# Mutating a nanobody against a bacterial lipoprotein-sorting protein

The starting design is a 122-residue nanobody that meets a bacterial outer membrane lipoprotein-sorting protein with all three CDR loops and part of its framework. All structures and outcomes here are computed predictions, plausible but untested by experiment.

Target sequence: MGASNEFIEEYNSVRLNDEKKEGRACYKLELTRKPESSAGYSRLVVWVDKEYLVPLMIDYYHDDDPELWEKQLILSEIQLIDGIYTPMKVVMYNKLDATHTSMEITDITYEVDLPDDLFTEMGMQK

Starting nanobody: QVQLVESGGGSVQPGESLRLSCQASGRNIRLFDMAWYRQAPGKQRELVARIAFDGDTKYGDSAWGRFTISRDNTRNTVYLQMTSLNVEDTAVYYCNGENPIVIRRGSLASYWGRGTQVTVSS

This is the structural model for those sequences.
């Protein structure tokens, strides 16, 4: 039972095969909601830029249906602010009603903690 | 670093209304998906209402038609207006914030308040 402003790990993560997005090499992660979690999306697919270690794209799947693509977030205009790569523009597309919301980030510090197994044996498939 | 503090809970009679508030601090909630959940004794926590940073709202089955979630980003506050309360609405109500663009330890960053008790009894 999470209480009093504690961070709660609501998802299990798995590394998928790497992909390019917009000409940039990306880690690809699948986040699956834990069985007892009440988080608002059942599944996410995240593309993390390998150089900057920030997401470039996130797909969100419906709370009740992990196969129903509900929203897509696009992050862009990455700038180095106080030593941290920060996407300065965020656009969320709602796939169910074909709408979108665009926002500028002016004061948020963005970072990604990658799953531990991303770095074990440095991707040792051999 | 987001702190969420709920208020507005209390004891009321069936048919009455309450308005819950969730004050956020530490960071503004403009890019957060915000939600109210509730948990009655012996039951699992269930979604009451969610309002995404893009304004999209969703309601749990128990709240549909009776409760309204809203947000005021300038006051860094989320509200739950509850009407036509009945005994089955008795629970601790929790404010939740989830940042859809920050991933920590392979998960989205999620924050919870301590909860506010709502008791409906005759």
């Amino acid at each position: 039972m999470g209480a009093s402003n504690e961070f709660i790990e609501e998802y299990n993560s798995v590394r998928l095969n790497d992909e390019k997005k917009e000409g940039r090499a990306c880690y690809k992660l699948e986040l699956t909601r834990k069985p007892e979690s009440s988080a608002g999306y059942s599944r996410l697919v995240v593309w993390v830029d390998k150089e900057y270690l920030v997401p470039l794209m996130i797909d969100y799947y419906h709370d009740d249906d992990p196969e129903l693509w509900e929203k897509q977030l696009i992050l862009s205009e990455i700038q180095l602010i106080d030593g941290i790569y920060t996407p300065m523009k965020v656009v969320m597309y709602n796939k169910l009603d074909a709408t979108h919301t665009s926002m500028e980030i002016t004061d948020i510090t963005y970072e990604v903690d990658l799953p531990d197994d991303l770095f074990t044996e440095m991707g040792m498939q051999k | 670093q987001v702190q969420l503090v709920e208020s507005g809970g209390g004891s009321v009679q069936p048919g009455e209304s309450l308005r819950l508030s969730c004050q956020a601090s530490g960071r503004n909630i403009r890019l957060f998906d915000m939600a109210w959940y509730r948990q009655a004794p012996g039951k699992q926590r269930e979604l009451v209402a969610r309002i995404a940073f893009d304004g999209d709202t969703k309601y749990g089955d128990s709240a549909w038609g009776r409760f309204t979630i809203s947000r005021d980003n300038t006051r860094n506050t989320v509200y739950l207006q509850m009407t036509s309360l009945n005994v089955e609405d008795t629970a601790v109500y929790y404010c939740n914030g989830e940042n859809p663009i920050v991933i920590r330890r392979g998960s989205l960053a999620s924050y919870w308040g301590r909860g506010t008790q709502v008791t409906v009894s005759s």

Numbering is sequential along each chain, without an antibody scheme. CDR1 rests on the target's Met103, Ile105 and Ile108. CDR2 forms salt bridges with target Glu70 and Lys71, while CDR3 spreads across target Phe7, Tyr11, Leu44, Tyr60 and Tyr110.

## Phe53→Tyr/Arg104→Asp/Leu108→Arg

What follows from adding a hydroxyl in CDR2 and changing two CDR3 charges?

The design is a much poorer predicted binder than the start. Originally Phe53 touches target Met92 and Met103, Arg104 target Phe7 and Asp113, and Leu108 target Tyr11 and Leu44. The mutant cannot be placed reliably, perhaps because Asp104 faces another acid and Arg108 brings charge to a nonpolar patch.

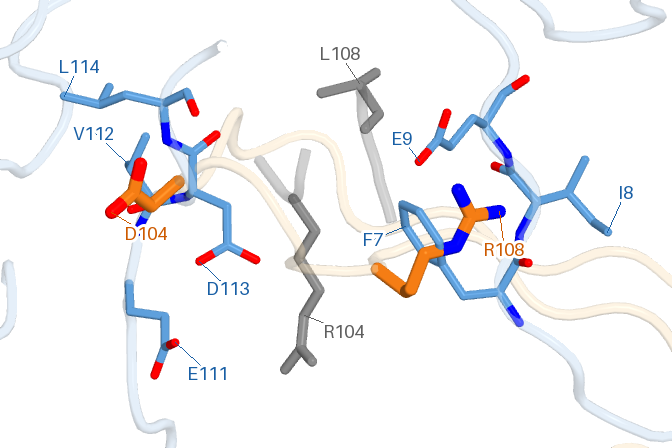
Leu108→Arg/Arg104→Asp laid onto the earlier pose near target Phe7 and Asp113, with old side chains gray, new ones orange and target residues blue. Here and below, any dashes link polar atoms that lie close in one sampled model; the description keeps to bonds found in a majority of the models.

## Asp54→Thr/Asn99→Leu

How do a neutral CDR2 residue and a nonpolar CDR3 residue fare?

The calculation disfavors them. Asp54 pairs with target Lys71 and touches target Thr101, while Asn99 only grazes target Ile108. No dependable pose emerges, but threonine cannot form that salt bridge, a plausible cost.

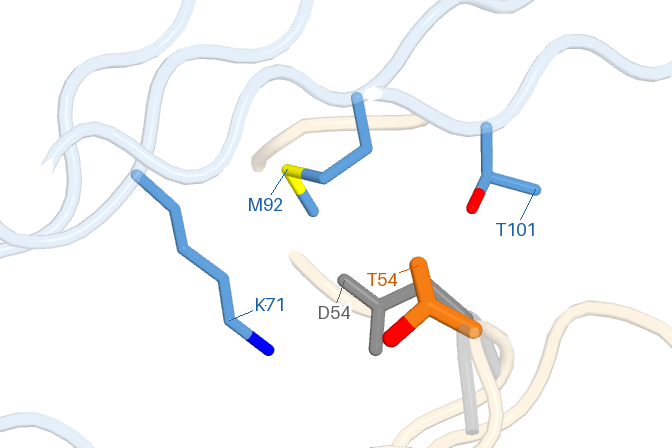
Asp54→Thr laid onto the earlier pose near target Lys71, Met92 and Thr101.

## Asn99→Arg/Arg105→His

What if CDR3 carries an arginine at 99 instead of 105?

A much weaker binder is expected. Arg105 lies against target Phe7 and pairs with target Glu9, whereas Asn99 makes little contact. The new arrangement is uncertain, though a mostly neutral histidine would probably forfeit the charge pair.

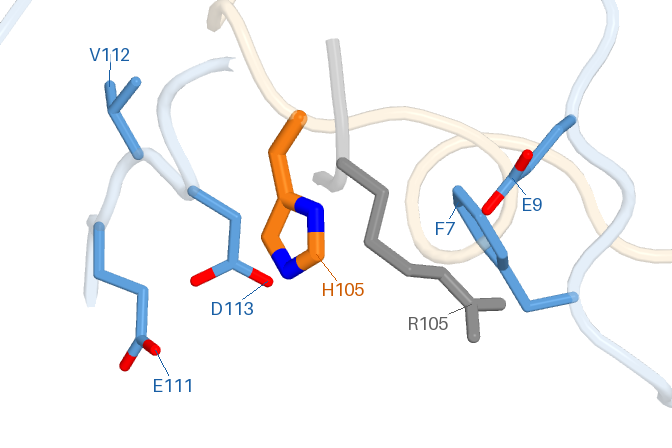
Arg105→His laid onto the earlier pose near target Phe7 and Glu9.

## Phe53→Leu/Pro100→Gln

What happens without the aromatic ring in CDR2 and the proline in CDR3?

This is a much better predicted binder and becomes the running best. Leu53 keeps the contacts with target Met92 and Met103. Gln100 hydrogen-bonds to target Tyr60, as proline does through its backbone. A few contacts disappear, including Asp33's bond to target Tyr41. Leucine may fit the methionines better, or glutamine may relax the loop, but their contributions cannot be separated.

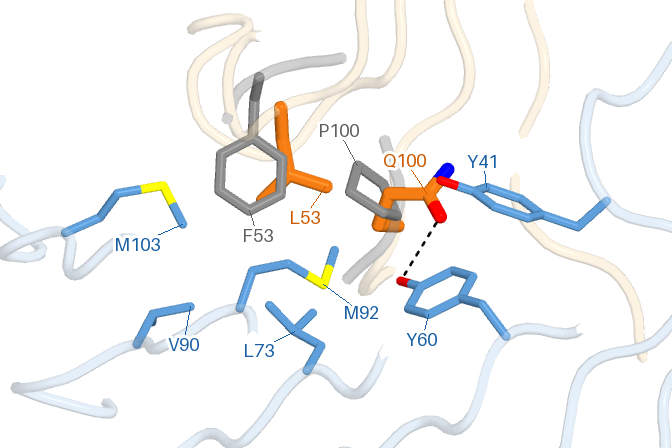
Phe53→Leu/Pro100→Gln with target Tyr60, Met92 and Met103.

## Arg30→Val/Ala52→Ser/Ile101→Ala

How does one mutation in each CDR affect the design?

The calculation favors the set, and all three are carried forward. Val30 trades arginine's bond to the target Glu104 backbone for nonpolar contact with target Ile105. Ser52, like alanine, hardly engages. Position 101 moves from target Ile108 and Tyr110 to target Pro87. As the pose shifts, CDR1's Asn28 and Arg27 take over those vacated contacts, suggesting that the smaller alanine makes room.

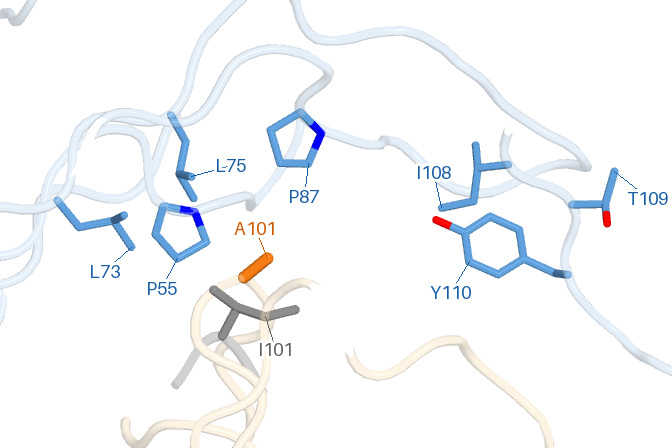
Ile101→Ala with target Pro87, Ile108 and Tyr110.

## Ser52→Trp/Arg105→Asn/Ser107→Trp

What do tryptophans in CDR2 and CDR3 do alongside Asn105?

They give a much poorer predicted binder. All three old residues only skim the target. Trp52 now hydrogen-bonds to target Tyr41 and Trp107 covers target Tyr11 through Ser13, while Asn105 remains marginal. These added contacts do not explain the decline, though the bulk may force the accompanying shift in pose.

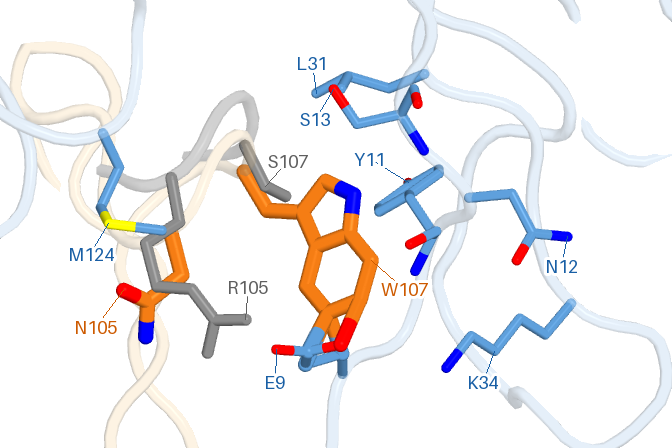
Ser107→Trp/Arg105→Asn with target Tyr11, Asn12, Ser13 and Met124.

## Asp33→Met/Gly106→Leu

How do nonpolar side chains fare at these CDR1 and CDR3 positions?

They are strongly disfavored by the calculation. Met33 settles against target Tyr41, which aspartate only brushes. Leu106 meets target Pro115 but gives up glycine's backbone hydrogen bond to target Ser13. The nanobody shifts, and new polar contacts from CDR2 apparently fail to offset losses at its Asn28, Leu31 and Ile103.

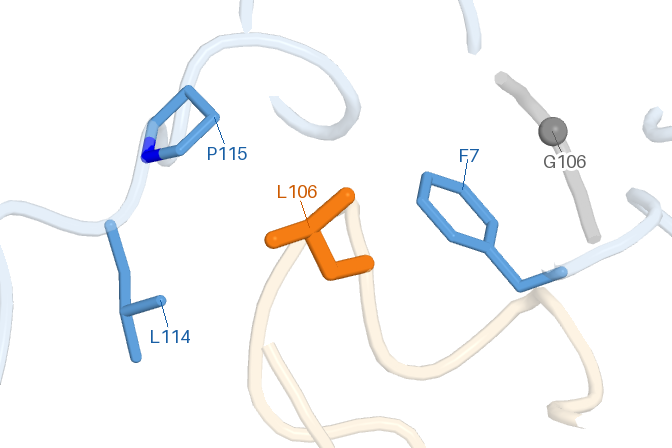
Gly106→Leu near target Phe7, Leu114 and Pro115, with the old binder laid onto the new pose.

## Arg27→Pro/Gly106→Glu

What comes of proline in CDR1 and glutamate in CDR3?

Predicted binding is about unchanged, so the running best stays. Pro27 retains arginine's contact with target Tyr110 but loses target Ile84. Glu106 preserves the backbone bond to target Ser13 and reaches target Leu29, so glycine does not seem essential here.

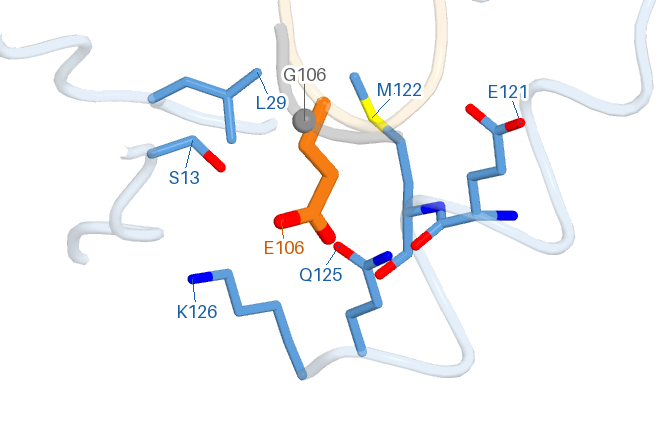
Gly106→Glu with target Ser13 and Leu29.

## Arg27→Gly/Leu31→Ile/Ala101→Met

What if CDR1 is reshaped while a CDR3 side chain lengthens?

The calculation shows no real preference, and the mutations are not kept. Gly27 lets go of target Ile84 and Tyr110. Ile31 keeps target Val90 but loses target Pro87, which Met101 touches as alanine does. Gains in the shifted pose, such as Leu53 against target Met103, may balance the losses.

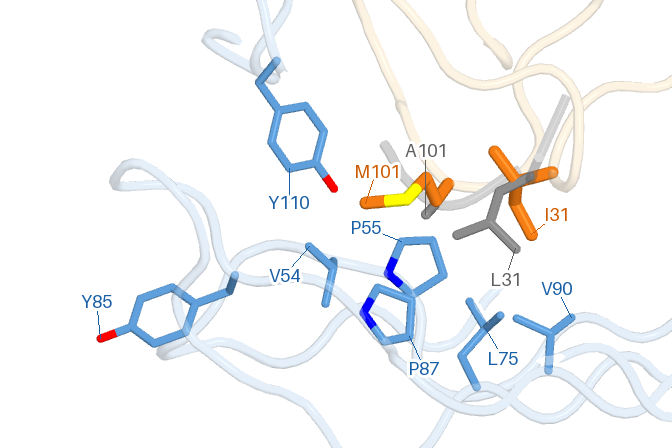
Ala101→Met/Leu31→Ile with target Pro87 and Val90.

## Arg27→Asn/Ser107→Gly/Leu108→Asn

How do asparagines in CDR1 and CDR3 combine with Gly107?

The design is expected to be a weaker binder. Contacts from position 27 to target Tyr110 and from 108 to target Leu44 fade, and 107 stays peripheral. Gly106 switches its bonding from target Ser13 to target Glu10 and Tyr11. Polar asparagine is probably a poor substitute for leucine against a hydrophobic strand.

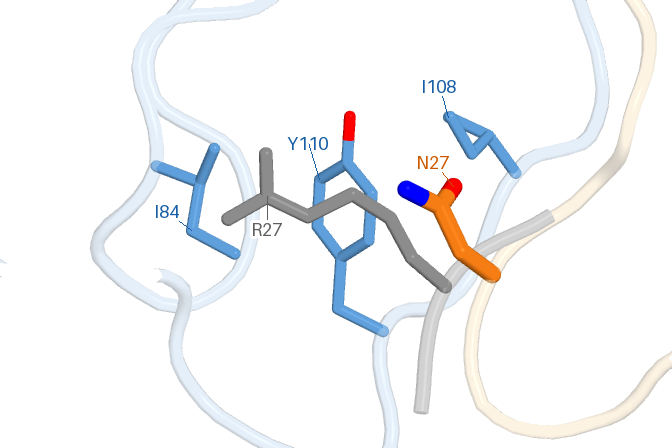
Arg27→Asn with target Ile84, Ile108 and Tyr110.

## Asn28→Met/Leu53→Phe

What happens when phenylalanine returns to CDR2, with methionine in CDR1?

The result is a poorer predicted binder. Met28 touches target Ile108 just as asparagine does. Phe53 adds target Val90 and Met103 to leucine's partners, target Leu73 and Met92. However, the pose shifts, with Val30 leaving target Ile105 and Leu31 leaving target Pro87. The larger ring may gain its contacts at CDR1's expense.

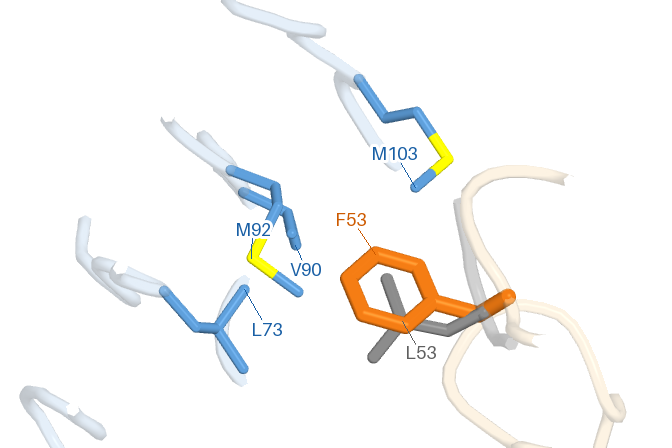
Leu53→Phe with target Leu73, Val90, Met92 and Met103.

## Asn28→Phe/Leu31→Lys

How does CDR1 respond to a ring and a positive charge?

The calculation heavily disfavors the pair. In the running best, Asn28 lies on target Ile108, and Leu31 on target Pro87 and Val90. The mutant has no trustworthy pose, but burying lysine on that nonpolar surface would likely be costly.

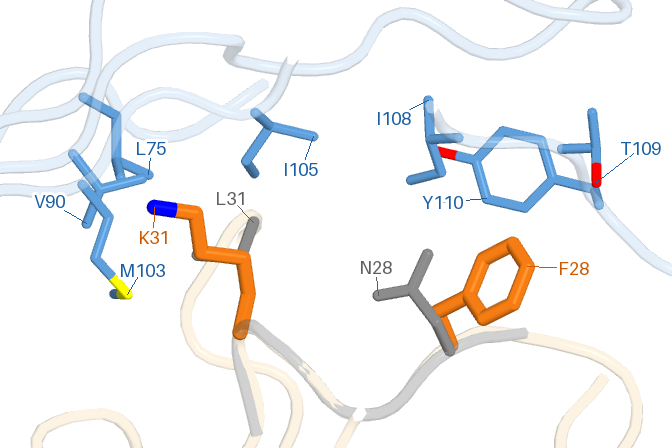
Leu31→Lys/Asn28→Phe laid onto the earlier pose near target Val90, Ile105 and Ile108.

## Arg50→Phe/Ser107→His

What do phenylalanine in CDR2 and histidine in CDR3 change?

A stronger binder is expected, and this becomes the running best. Arg50's contacts with target Ser38 and Gly40 give way to Phe50 against target Tyr41. Where serine makes only glancing contact, His107 nestles against target Glu9, Tyr11 and Ser13, hydrogen-bonding to the glutamate and the tyrosine's backbone. Both the aromatic pairing and these bonds may help. The pose also shifts, bonding Ser52 to target Lys71 and taking Leu108 off target Leu44.

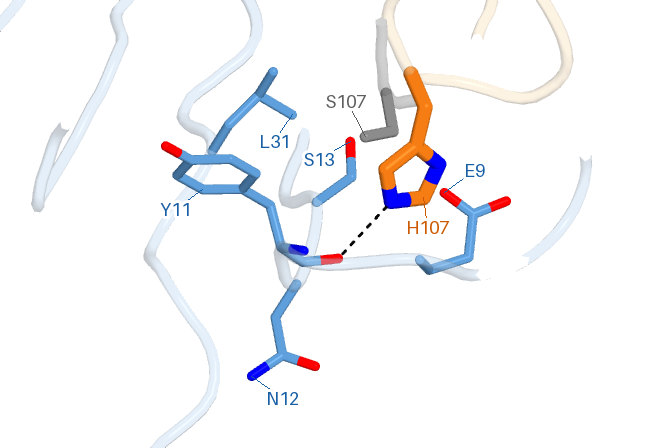
Ser107→His with target Glu9, Tyr11 and Ser13.

## Asp56→Ser/Val102→Ala/Leu108→Asp

What if CDR2 loses an acid, CDR3 gains one, and Val102 shrinks?

This is a far poorer predicted binder, with no reliable placement. Asp56 pairs with target Lys71 despite the nearby target Glu70, Val102 grazes target Pro55, and Leu108 rests on target Ile58. Losing the salt bridge and setting a charge against isoleucine could both contribute.

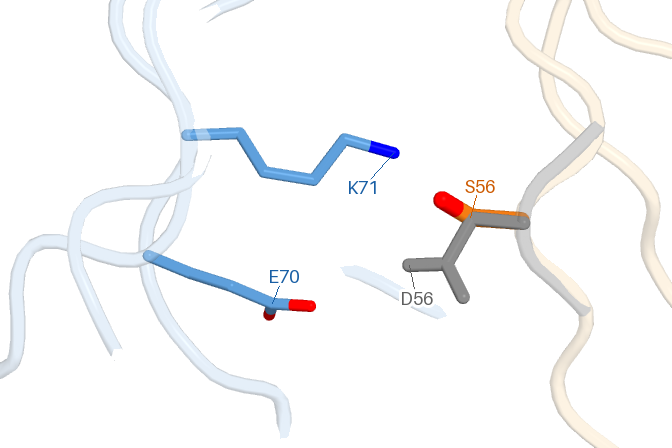
Asp56→Ser laid onto the earlier pose near target Glu70 and Lys71.

## Gly106→Asp/Leu108→Thr

How do two short polar side chains fare in CDR3?

The design is expected to be a much weaker binder. Beforehand, Gly106 bonds to target Ser13 and Leu108 touches target Ile58; afterwards the pose is uncertain. Since glutamate is tolerated at 106 in an earlier design, suspicion falls on losing leucine, although aspartate may also disturb the loop.

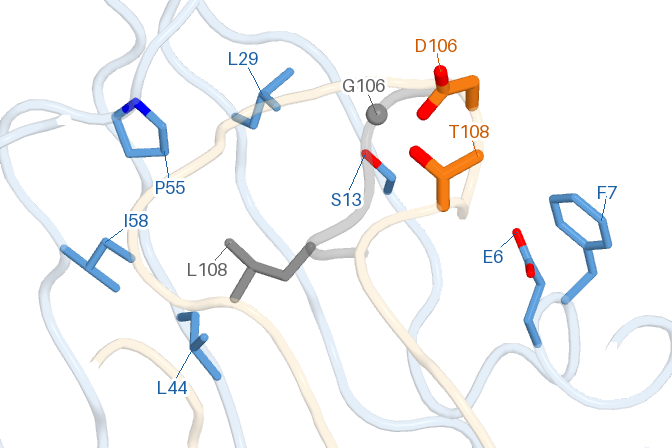
Gly106→Asp/Leu108→Thr laid onto the earlier pose near target Ser13, Leu44 and Ile58.

## The overall best and what the target wants

The best design carries Arg30→Val/Arg50→Phe/Ala52→Ser/Phe53→Leu/Pro100→Gln/Ile101→Ala/Ser107→His. It is a much better predicted binder than the start, with a confidently modelled interface.

Final sequence: QVQLVESGGGSVQPGESLRLSCQASGRNIVLFDMAWYRQAPGKQRELVAFISLDGDTKYGDSAWGRFTISRDNTRNTVYLQMTSLNVEDTAVYYCNGENQAVIRRGHLASYWGRGTQVTVSS

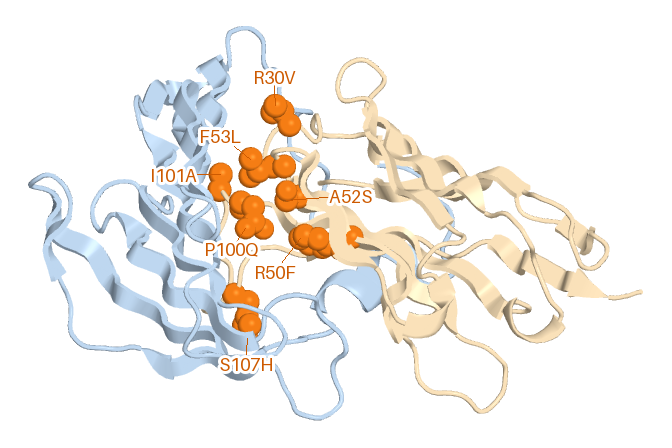
The final complex, with the target pale blue, the binder pale orange and mutated side chains as orange spheres.

Because the mutations come in groups, preferences at single positions are inferences. The predictions favor aliphatic side chains on the target's nonpolar surface: Val30 and Leu31 by target Ile105, Leu53 by target Leu73, Ile103 by target Leu29, Val48 and Pro55, and Leu108 by target Ile58. Aromatic Phe50 suits target Tyr41.

Around these, they favor matched polar partners: Ser52, Asp54 and Asp56 for target Lys71, Lys58 for target Glu70, Gln100 for target Tyr60, His107 for target Glu9, and the backbone at 106 for target Ser13. Binder positions 27 and 101 appear more forgiving.

The predictions disfavor designs with polar or charged residues at binder position 108, lysine at 31, tryptophans at both 52 and 107, or no acid at 54 or 56. They also caution against adding bulk merely to gain contacts, since a local gain can come with losses in another loop.